# Changing a minibinder for flavin reductase, residue by residue

The target is a flavin reductase from Terriglobia.

Target sequence: MIEFLSLSSAPPPAHFQTTGETPLLQDAFREACARYATGITVATVTDSGGRPHGLTANSFSSVSWKPPMVLVCVDHGATAHDRFYAADSFAINILSDRQRDLSIRFAGPADERFEGLDWHPGPETGAPLLPGVLAWLECRTVHRVEAGDHTVFIGEVKSAGGTGEAQPLVYFLRQYRLLQL

Starting minibinder: MFKGLSLKEKYELYKELFEELREWAEENGLSEEEAYELRREFREFMKEQFGEDAMDIALAKFGPLI

Folding the sequences together gives this model.
């Protein structure tokens, strides 16, 4: 039997299970999802006035090989949601282990996200590409699928790039983690 | 009164009201486009009530996904 030490900030429960009751099921759902380790992305769009918008998301997935397609899920309540909905393209910026601050920045106040940041428009779509990311994908939006309190944005990849020299920023148990190789 | 609620209470209230809105839209047969516009209007109203960016901060702190 492995005992988990309790910590002062929202530590994960040692064991959880529930069914049928919405508040308890949502707690178990959150705990289950927290155990699926992910990378971290910043999803970005450009509005009709040329202004950049974006948010931190770990809800990224590859979808298709031919054609190359990906998805990202955006909460209906997120400030950037309507910008993604209105745009016909978006970019995915996959963060390196050196970009935890960038992840925090794009989860914070929207008007501070791009201030002073050296981003540039992607060559295929104009969607913002962030500096120094592990990898990036420029996408044309092909579907917007309502799923509960999120929209799933499915995009066809029009260009991609990245670096092979860095490690990913990892998210596990609702904390930023680093790979140990 | 929203001004008397903690950030966590505001998040929970927002999610509860959003769920009720979604269910109402389904029960009344709104098209995808109509439901989207209703959600957009509701989101804008809630941003006015919570203050600028409070929603993004609450979603990041209390949501199941980033």
């Amino acid at each position: 039997m492995i005992e988990f030490l309790s910590l002062s900030s929202a530590p994960p429960p040692a064991h959880f299970q529930t069914t049928g009751e919405t508040p308890l099921l949502q707690d178990a759902f959150r705990e289950a999802c927290a155990r699926y380790a992910t990378g971290i992305t910043v999803a970005t769009v450009t509005d009709s006035g040329g202004r950049p918008h974006g948010l931190t998301a770990n809800s990224f997935s590859s979808v298709s090989w031919k054609p190359p397609m990906v998805l990202v899920c955006v909460d209906h309540g997120a400030t950037a949601h309507d910008r993604f909905y209105a745009a016909d393209s978006f970019a995915i910026n996959i963060l390196s282990d050196r970009q935890r601050d960038l992840s925090i920045r794009f989860a914070g106040p929207a008007d501070e996200r791009f201030e002073g940041l050296d981003w540039h428009p992607g060559p295929e779509t104009g969607a913002p590409l962030l500096p120094g990311v592990l990898a990036w994908l420029e996408c044309r939006t092909v579907h917007r699928v309502e799923a509960g309190d999120h929209t799933v944005f499915i995009g066809e990849v029009k260009s991609a790039g990245g670096t092979g020299e860095a490690q990913p920023l990892v998210y596990f148990l609702r904390q930023y983690r680093l790979l140990q190789l | 009164m929203f001004k008397g609620l903690s950030l966590k209470e505001k998040y929970e209230l927002y999610k509860e009201l959003f769920e009720e809105l979604r269910e109402w839209a389904e029960e009344n047969g709104l098209s995808e486009e109509e439901a989207y516009e209703l959600r957009r209007e509701f989101r804008e109203f809630m941003k006015e009530q919570f203050g600028e960016d409070a929603m993004d901060i609450a979603l990041a702190k209390f949501g199941p996904l980033i």

All the structures and binding effects described here are predicted by computation, and none has been measured.

## Candidate 1: R39→I

The first change replaces R39, in the binder's second helix, with a branched, hydrophobic isoleucine. The parent, meaning the best design so far, is the starting sequence. It has no reliable modelled position on the target, so what its residues touch is unknown.

The candidate ranks worse, and the change is dropped. Its placement is also uncertain, leaving no contacts to explain the result.

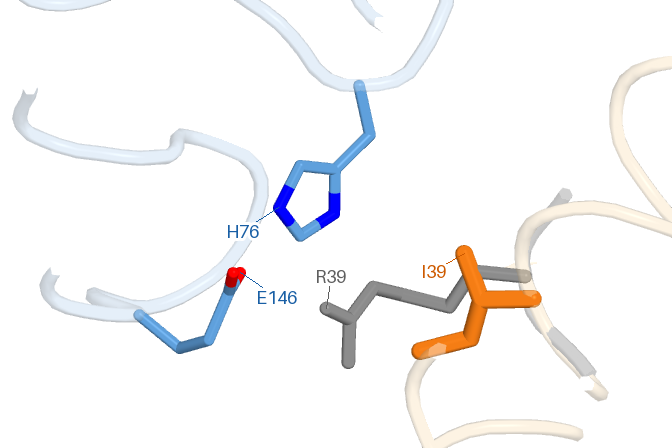
R39→I near target H76 and E146, with the old side chain in gray, the new one in orange and target residues in blue. In every panel, a dashed line is a polar contact in that particular model; the text counts only contacts that most of the models share.

## Candidate 2: R43→F

One turn along the same helix, binder R43, whose partners are unknown, becomes phenylalanine. Predicted binding is weaker. Trading a flexible, positive side chain for an aromatic ring may remove a useful charge, though there is no trustworthy pose to check this against.

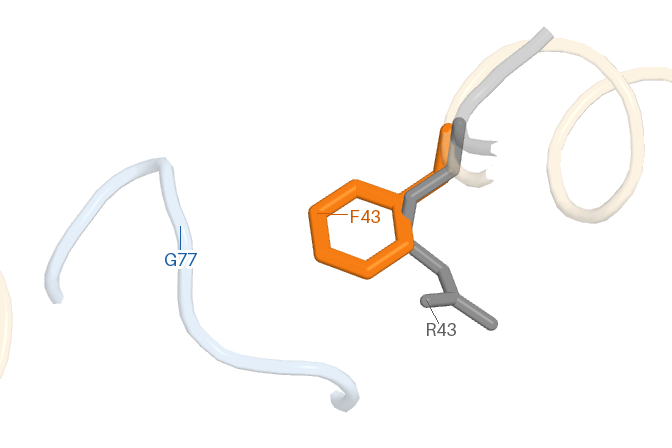
R43→F beside target G77, with the old binder overlaid on the new pose.

## Candidate 3: R39→N

Binder R39 now becomes asparagine, which is polar but short and neutral. Predicted affinity decreases, and the binder's location remains unresolved. The ability to form hydrogen bonds does not seem to be enough to replace this arginine.

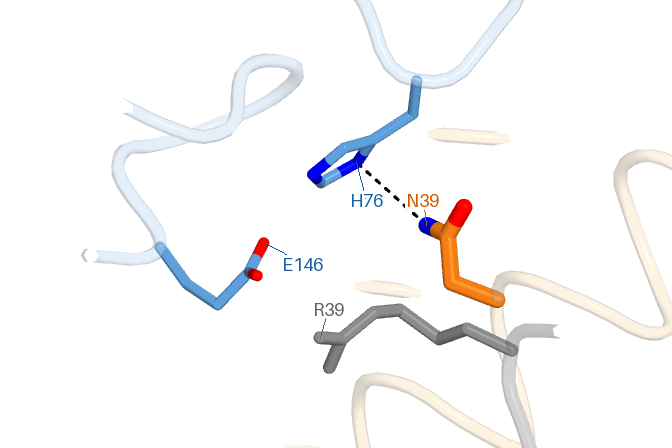
R39→N, shown with target H76 and E146.

## Candidate 4: D56→W

In the binder's third helix, the small, acidic D56 gives way to tryptophan, the largest side chain. This candidate is predicted to bind more weakly. Either the lost charge or the added bulk could be responsible, but neither design docks clearly enough to tell.

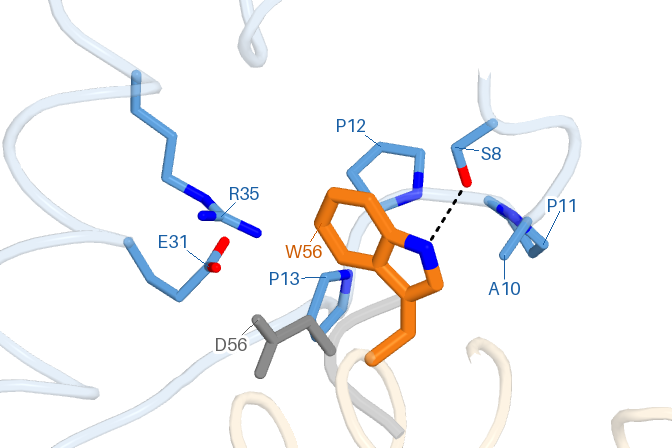
D56→W with target residues including P11, P12, E31 and R35, the old binder overlaid on the new pose.

## Candidate 5: D53→E

Changing binder D53, also in the third helix, to glutamate keeps the negative charge and moves it one carbon farther out. The result ranks worse than the parent. Side-chain length may matter here, although no dependable contacts are available to support that idea.

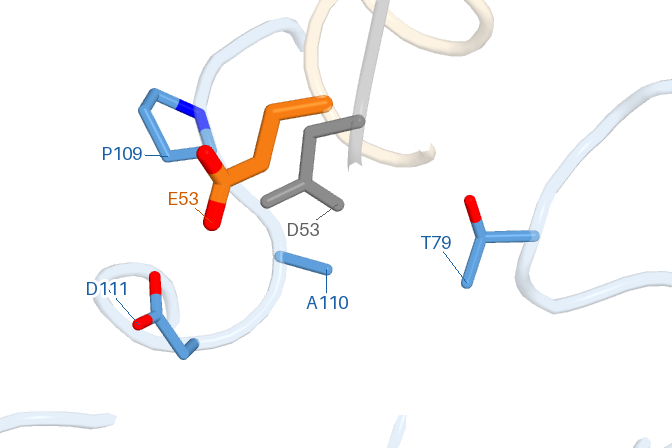
D53→E alongside target T79, P109, A110 and D111.

## Candidate 6: R39→K

Lysine at binder position 39 preserves arginine's positive charge and much of its reach. Predicted binding is weaker, with the pose still in doubt. Since isoleucine, asparagine and lysine all fall short, the position may depend on arginine's flat guanidinium group, which can both stack and donate hydrogen bonds.

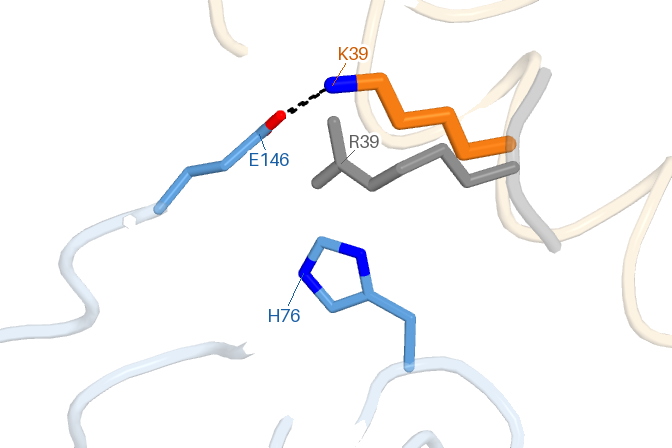
R39→K, with target H76 and E146 in view.

## Candidate 7: A60→L

Binder A60, in the third helix, grows from a methyl side chain to a leucine. Predicted affinity decreases. There may be little room for the larger group, but the modelled complex is too uncertain to show a clash.

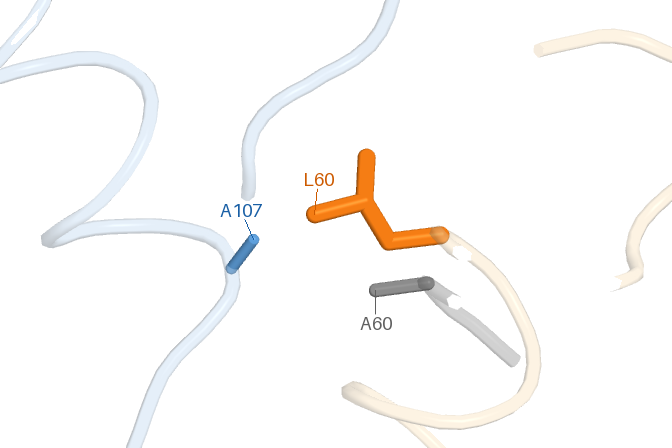
A60→L next to target A107.

## Candidate 8: D53→I

Isoleucine replaces binder D53, putting a hydrocarbon where the parent has a carboxylate. The design is predicted to bind more weakly and finds no convincing position on the target. Together with the glutamate result, this suggests a preference for a short, polar residue.

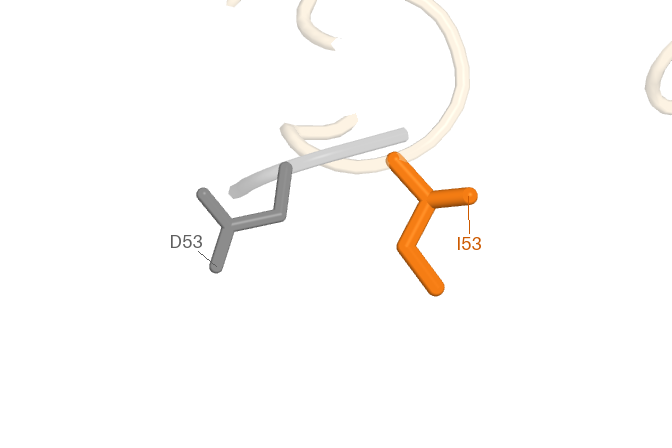
D53→I, with the old binder overlaid on the new pose and no target residue near enough to draw.

## Candidate 9: F62→Q

At the end of the binder's third helix, aromatic F62 becomes a polar glutamine. The candidate ranks worse. Without a credible pose for either design, it is unclear whether the ring matters to the interface or to the binder's own fold.

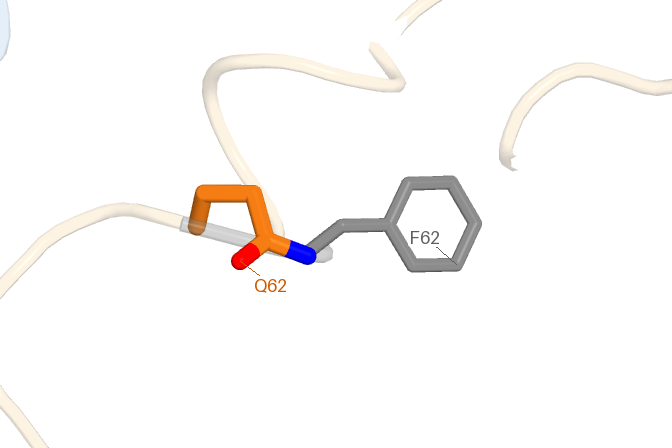
F62→Q, with the old binder superimposed on the new pose and no target residue within drawing range.

## Candidate 10: R22→H

This change turns R22, in the binder's first helix, into a shorter and mostly uncharged histidine. Predicted binding is weaker than the parent's. Lost reach or charge is a possible cause, though the docking stays ambiguous.

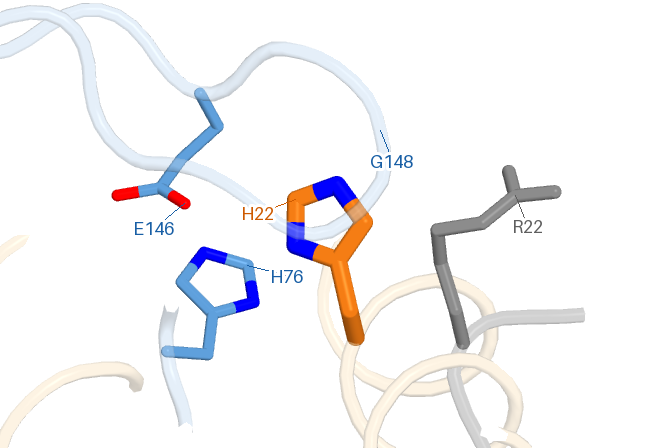
R22→H with target H76, E146 and G148.

## Candidate 11: I66→W

The binder's C-terminal residue, I66, sits in a loop and changes to tryptophan. Predicted affinity is about the same, so the parent keeps its isoleucine. The tail may tolerate hydrophobic residues of different sizes, but its contacts cannot be established in either design.

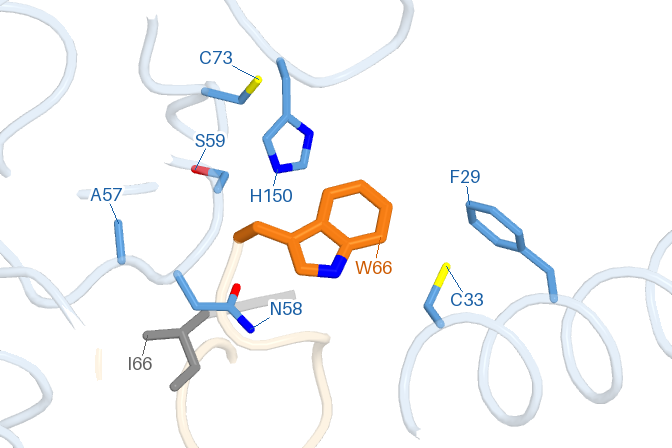
I66→W among target residues including F29, C33, A57 and N58.

## Candidate 12: L59→I

Binder L59, in the third helix, becomes its isomer isoleucine, which branches one carbon nearer the backbone. As elsewhere in the starting design, the old residue's contacts are unknown.

This candidate is predicted to bind more tightly and becomes the new parent. There is now a pose clear enough to interpret, with binder I59 resting against target D75, G77 and A78. Glycine and alanine leave the target's backbone fairly exposed, and isoleucine's shape may fit that surface better. With no reliable view of the leucine for comparison, this remains an inference.

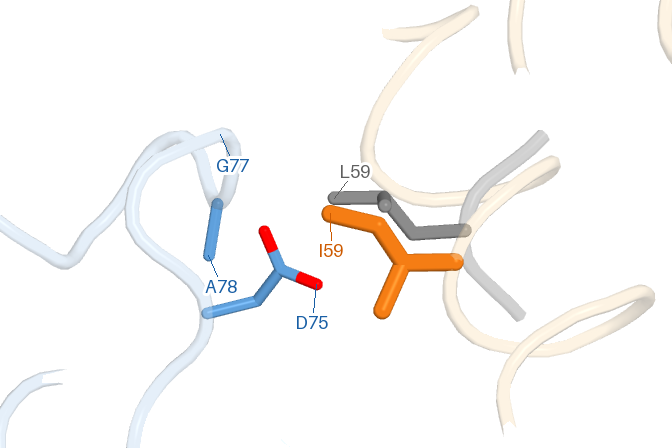
L59→I with target D75, G77 and A78.

## Candidate 13: F18→E

In the new parent, F18 on the binder's first helix only grazes target H76. The change replaces its ring with a negatively charged glutamate.

Predicted affinity increases by a large margin, and E18 is carried forward with I59. The glutamate forms a hydrogen bond to target H76, while binder R22, a turn away, gains one to the backbone of target G148. A likely explanation is that this polar edge of the target suits a polar side chain better than a bulky hydrophobic one that it hardly buries. Some of the benefit may come from letting the neighboring arginine settle into place.

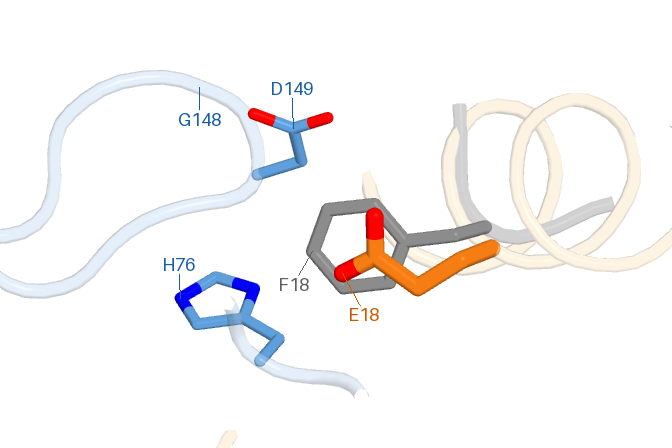
F18→E near target H76, G148 and D149.

## Candidate 14: F62→P

Binder F62 uses its backbone to make a hydrogen bond with target R30. Here it becomes proline.

The candidate ranks far worse and can no longer be placed reliably on the target, so F62 stays. Proline restricts backbone angles and lacks the amide hydrogen that helices use, so it may distort the end of the third helix and the loop beyond. Glutamine also lowers predicted affinity at this position, which suggests that losing the phenyl ring adds to the cost.

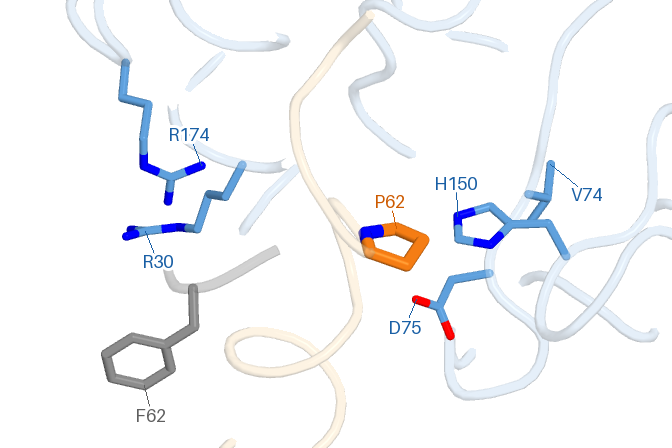
F62→P overlaid on the parent's pose, with target residues including R30, D75 and R174.

## Candidate 15: R43→K

Binder R43 forms a salt bridge with target D82, lies against target G77 and donates a hydrogen bond to the backbone of target H76. Changing it to lysine keeps the charge on a smaller tip.

Predicted binding is stronger, and K43 joins E18 and I59 in the parent. Lysine retains those contacts and adds a hydrogen bond to the backbone of target A78. Its compact ammonium group probably fits among the loop's carbonyl oxygens better than arginine's broad tip does. Phenylalanine, tried earlier, offers neither the charge nor the hydrogen bonds.

Elsewhere, binder P64 loses contact with target R30. Binder E18 gives up its hydrogen bond to target H76 and now lies near target D75, another negative charge. That hydrogen bond therefore seems dispensable.

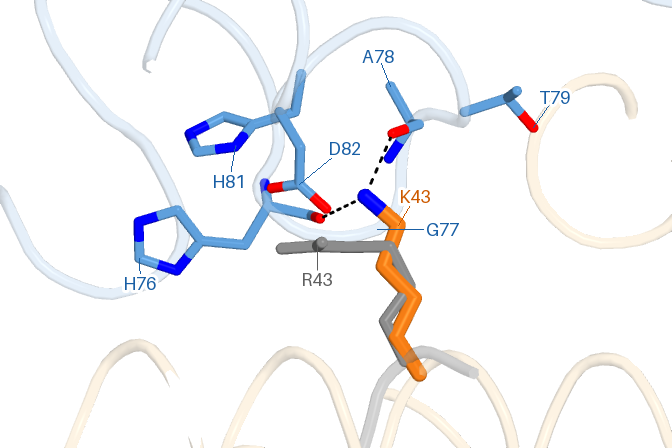
R43→K with target residues including H76, G77, A78 and D82.

## Candidate 16: D56→A

Binder D56 sits against target T79, hydrogen bonds to both its side chain and its backbone, and forms a salt bridge with target R113. Alanine trims the side chain to a methyl group.

Predicted affinity decreases sharply, and the parent is retained. The candidate has no well-defined pose, which suggests that the carboxylate anchors the third helix. With both a small alanine and a large tryptophan ranking worse than aspartate, the missing polar interactions are a more plausible cause than size alone.

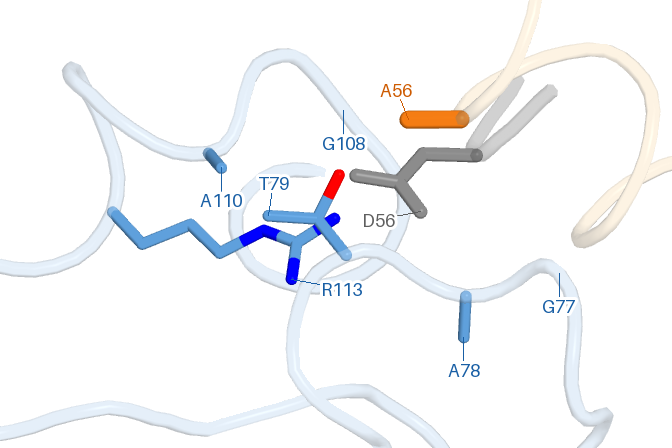
D56→A overlaid on the parent's pose, with target residues including T79, A110 and R113.

## Candidate 17: D53→W

Binder D53 touches target P109 and hydrogen bonds to the backbone of target A110, while lying close to the like charge of target D111. Tryptophan puts a large, neutral ring system in its place.

The design is predicted to bind more weakly, so D53 remains. W53 still meets target P109 and avoids the charge repulsion, but the bond to A110 disappears. Farther along, the backbones of binder A60, K61 and G63 lose their hydrogen bonds to target R174, although binder R39 gains one to target H76. The bulky ring may shift the third helix. Given the glutamate and isoleucine results, aspartate appears to combine the most suitable length and chemistry of the residues tried.

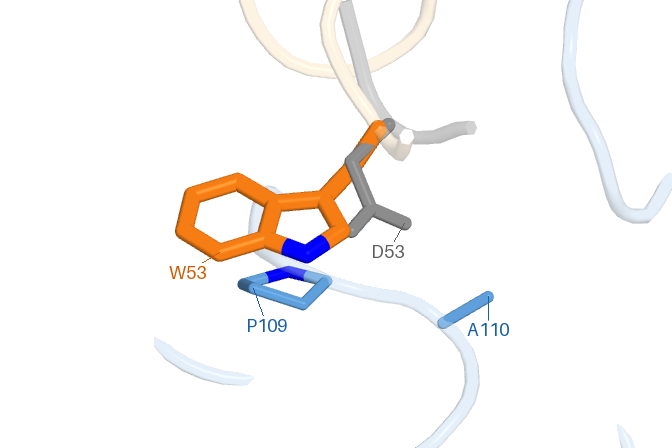
D53→W beside target P109 and A110.

## Candidate 18: E18→V

In the parent, binder E18 lies near target D75 and D149, which share its negative charge. The change substitutes a small, uncharged valine.

This candidate ranks worse and is set aside. V18 makes no lasting contact with the target. Binder R22 also comes away from target G148, while binder R39 picks up a hydrogen bond to target H76. The contacts only partly explain why removing an apparent repulsion does not help. Glutamate outranks both phenylalanine and valine, perhaps because it suits the polar surroundings and helps orient binder K15 and R22. Valine is also less favorable in a helix.

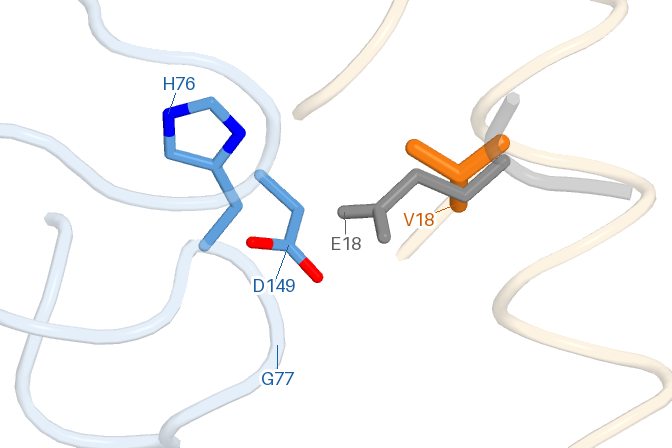
E18→V with target H76, G77 and D149.

## The final design: F18→E, R43→K and L59→I

The best design overall is candidate 15, which carries these three changes. It ranks far better than the starting minibinder, and its interface is predicted with confidence.

Final sequence: MFKGLSLKEKYELYKELEEELREWAEENGLSEEEAYELRREFKEFMKEQFGEDAMDIAIAKFGPLI

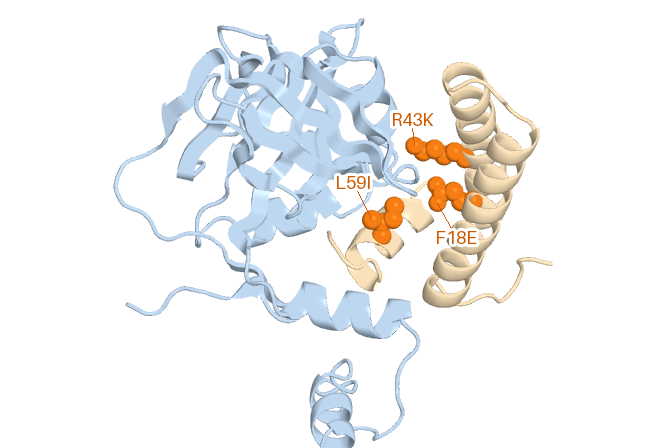
The final complex, with the target in pale blue, the binder in pale orange and the side chains changed by F18→E, R43→K and L59→I as orange spheres.

## What this target wants from a binder

The predictions favor a binder that surrounds the target's D75 to T79 stretch and pairs with the charges beside it. That means lysine at binder position 43 for the loop backbone and target D82, aspartate at 56 for target T79 and R113, and isoleucine at 59 against target G77 and A78.

Around this center, the models prefer a short aspartate at binder position 53 by target A110, arginine at 39 against target H76 and E146, and arginine at 22 by target G148. Glutamate is favored at binder position 18, a turn from K15, which forms salt bridges with target D75 and D149. At the binder's far end, the backbone of residues 60 to 63 hydrogen bonds with target R30 and R174. A hydrophobic residue suits binder position 66, where isoleucine lies against target T56, A57, N58 and Y171 and tryptophan brings no predicted gain.

The changes most strongly disfavored are removing the carboxylate at binder position 56 and putting proline at 62. The predictions also argue against extra bulk at 53 or 60 and hydrophobic replacements at 18, 39 or 43. A nearby like charge is not sufficient reason to make an acidic residue hydrophobic: at both 18 and 53, doing so lowers predicted affinity.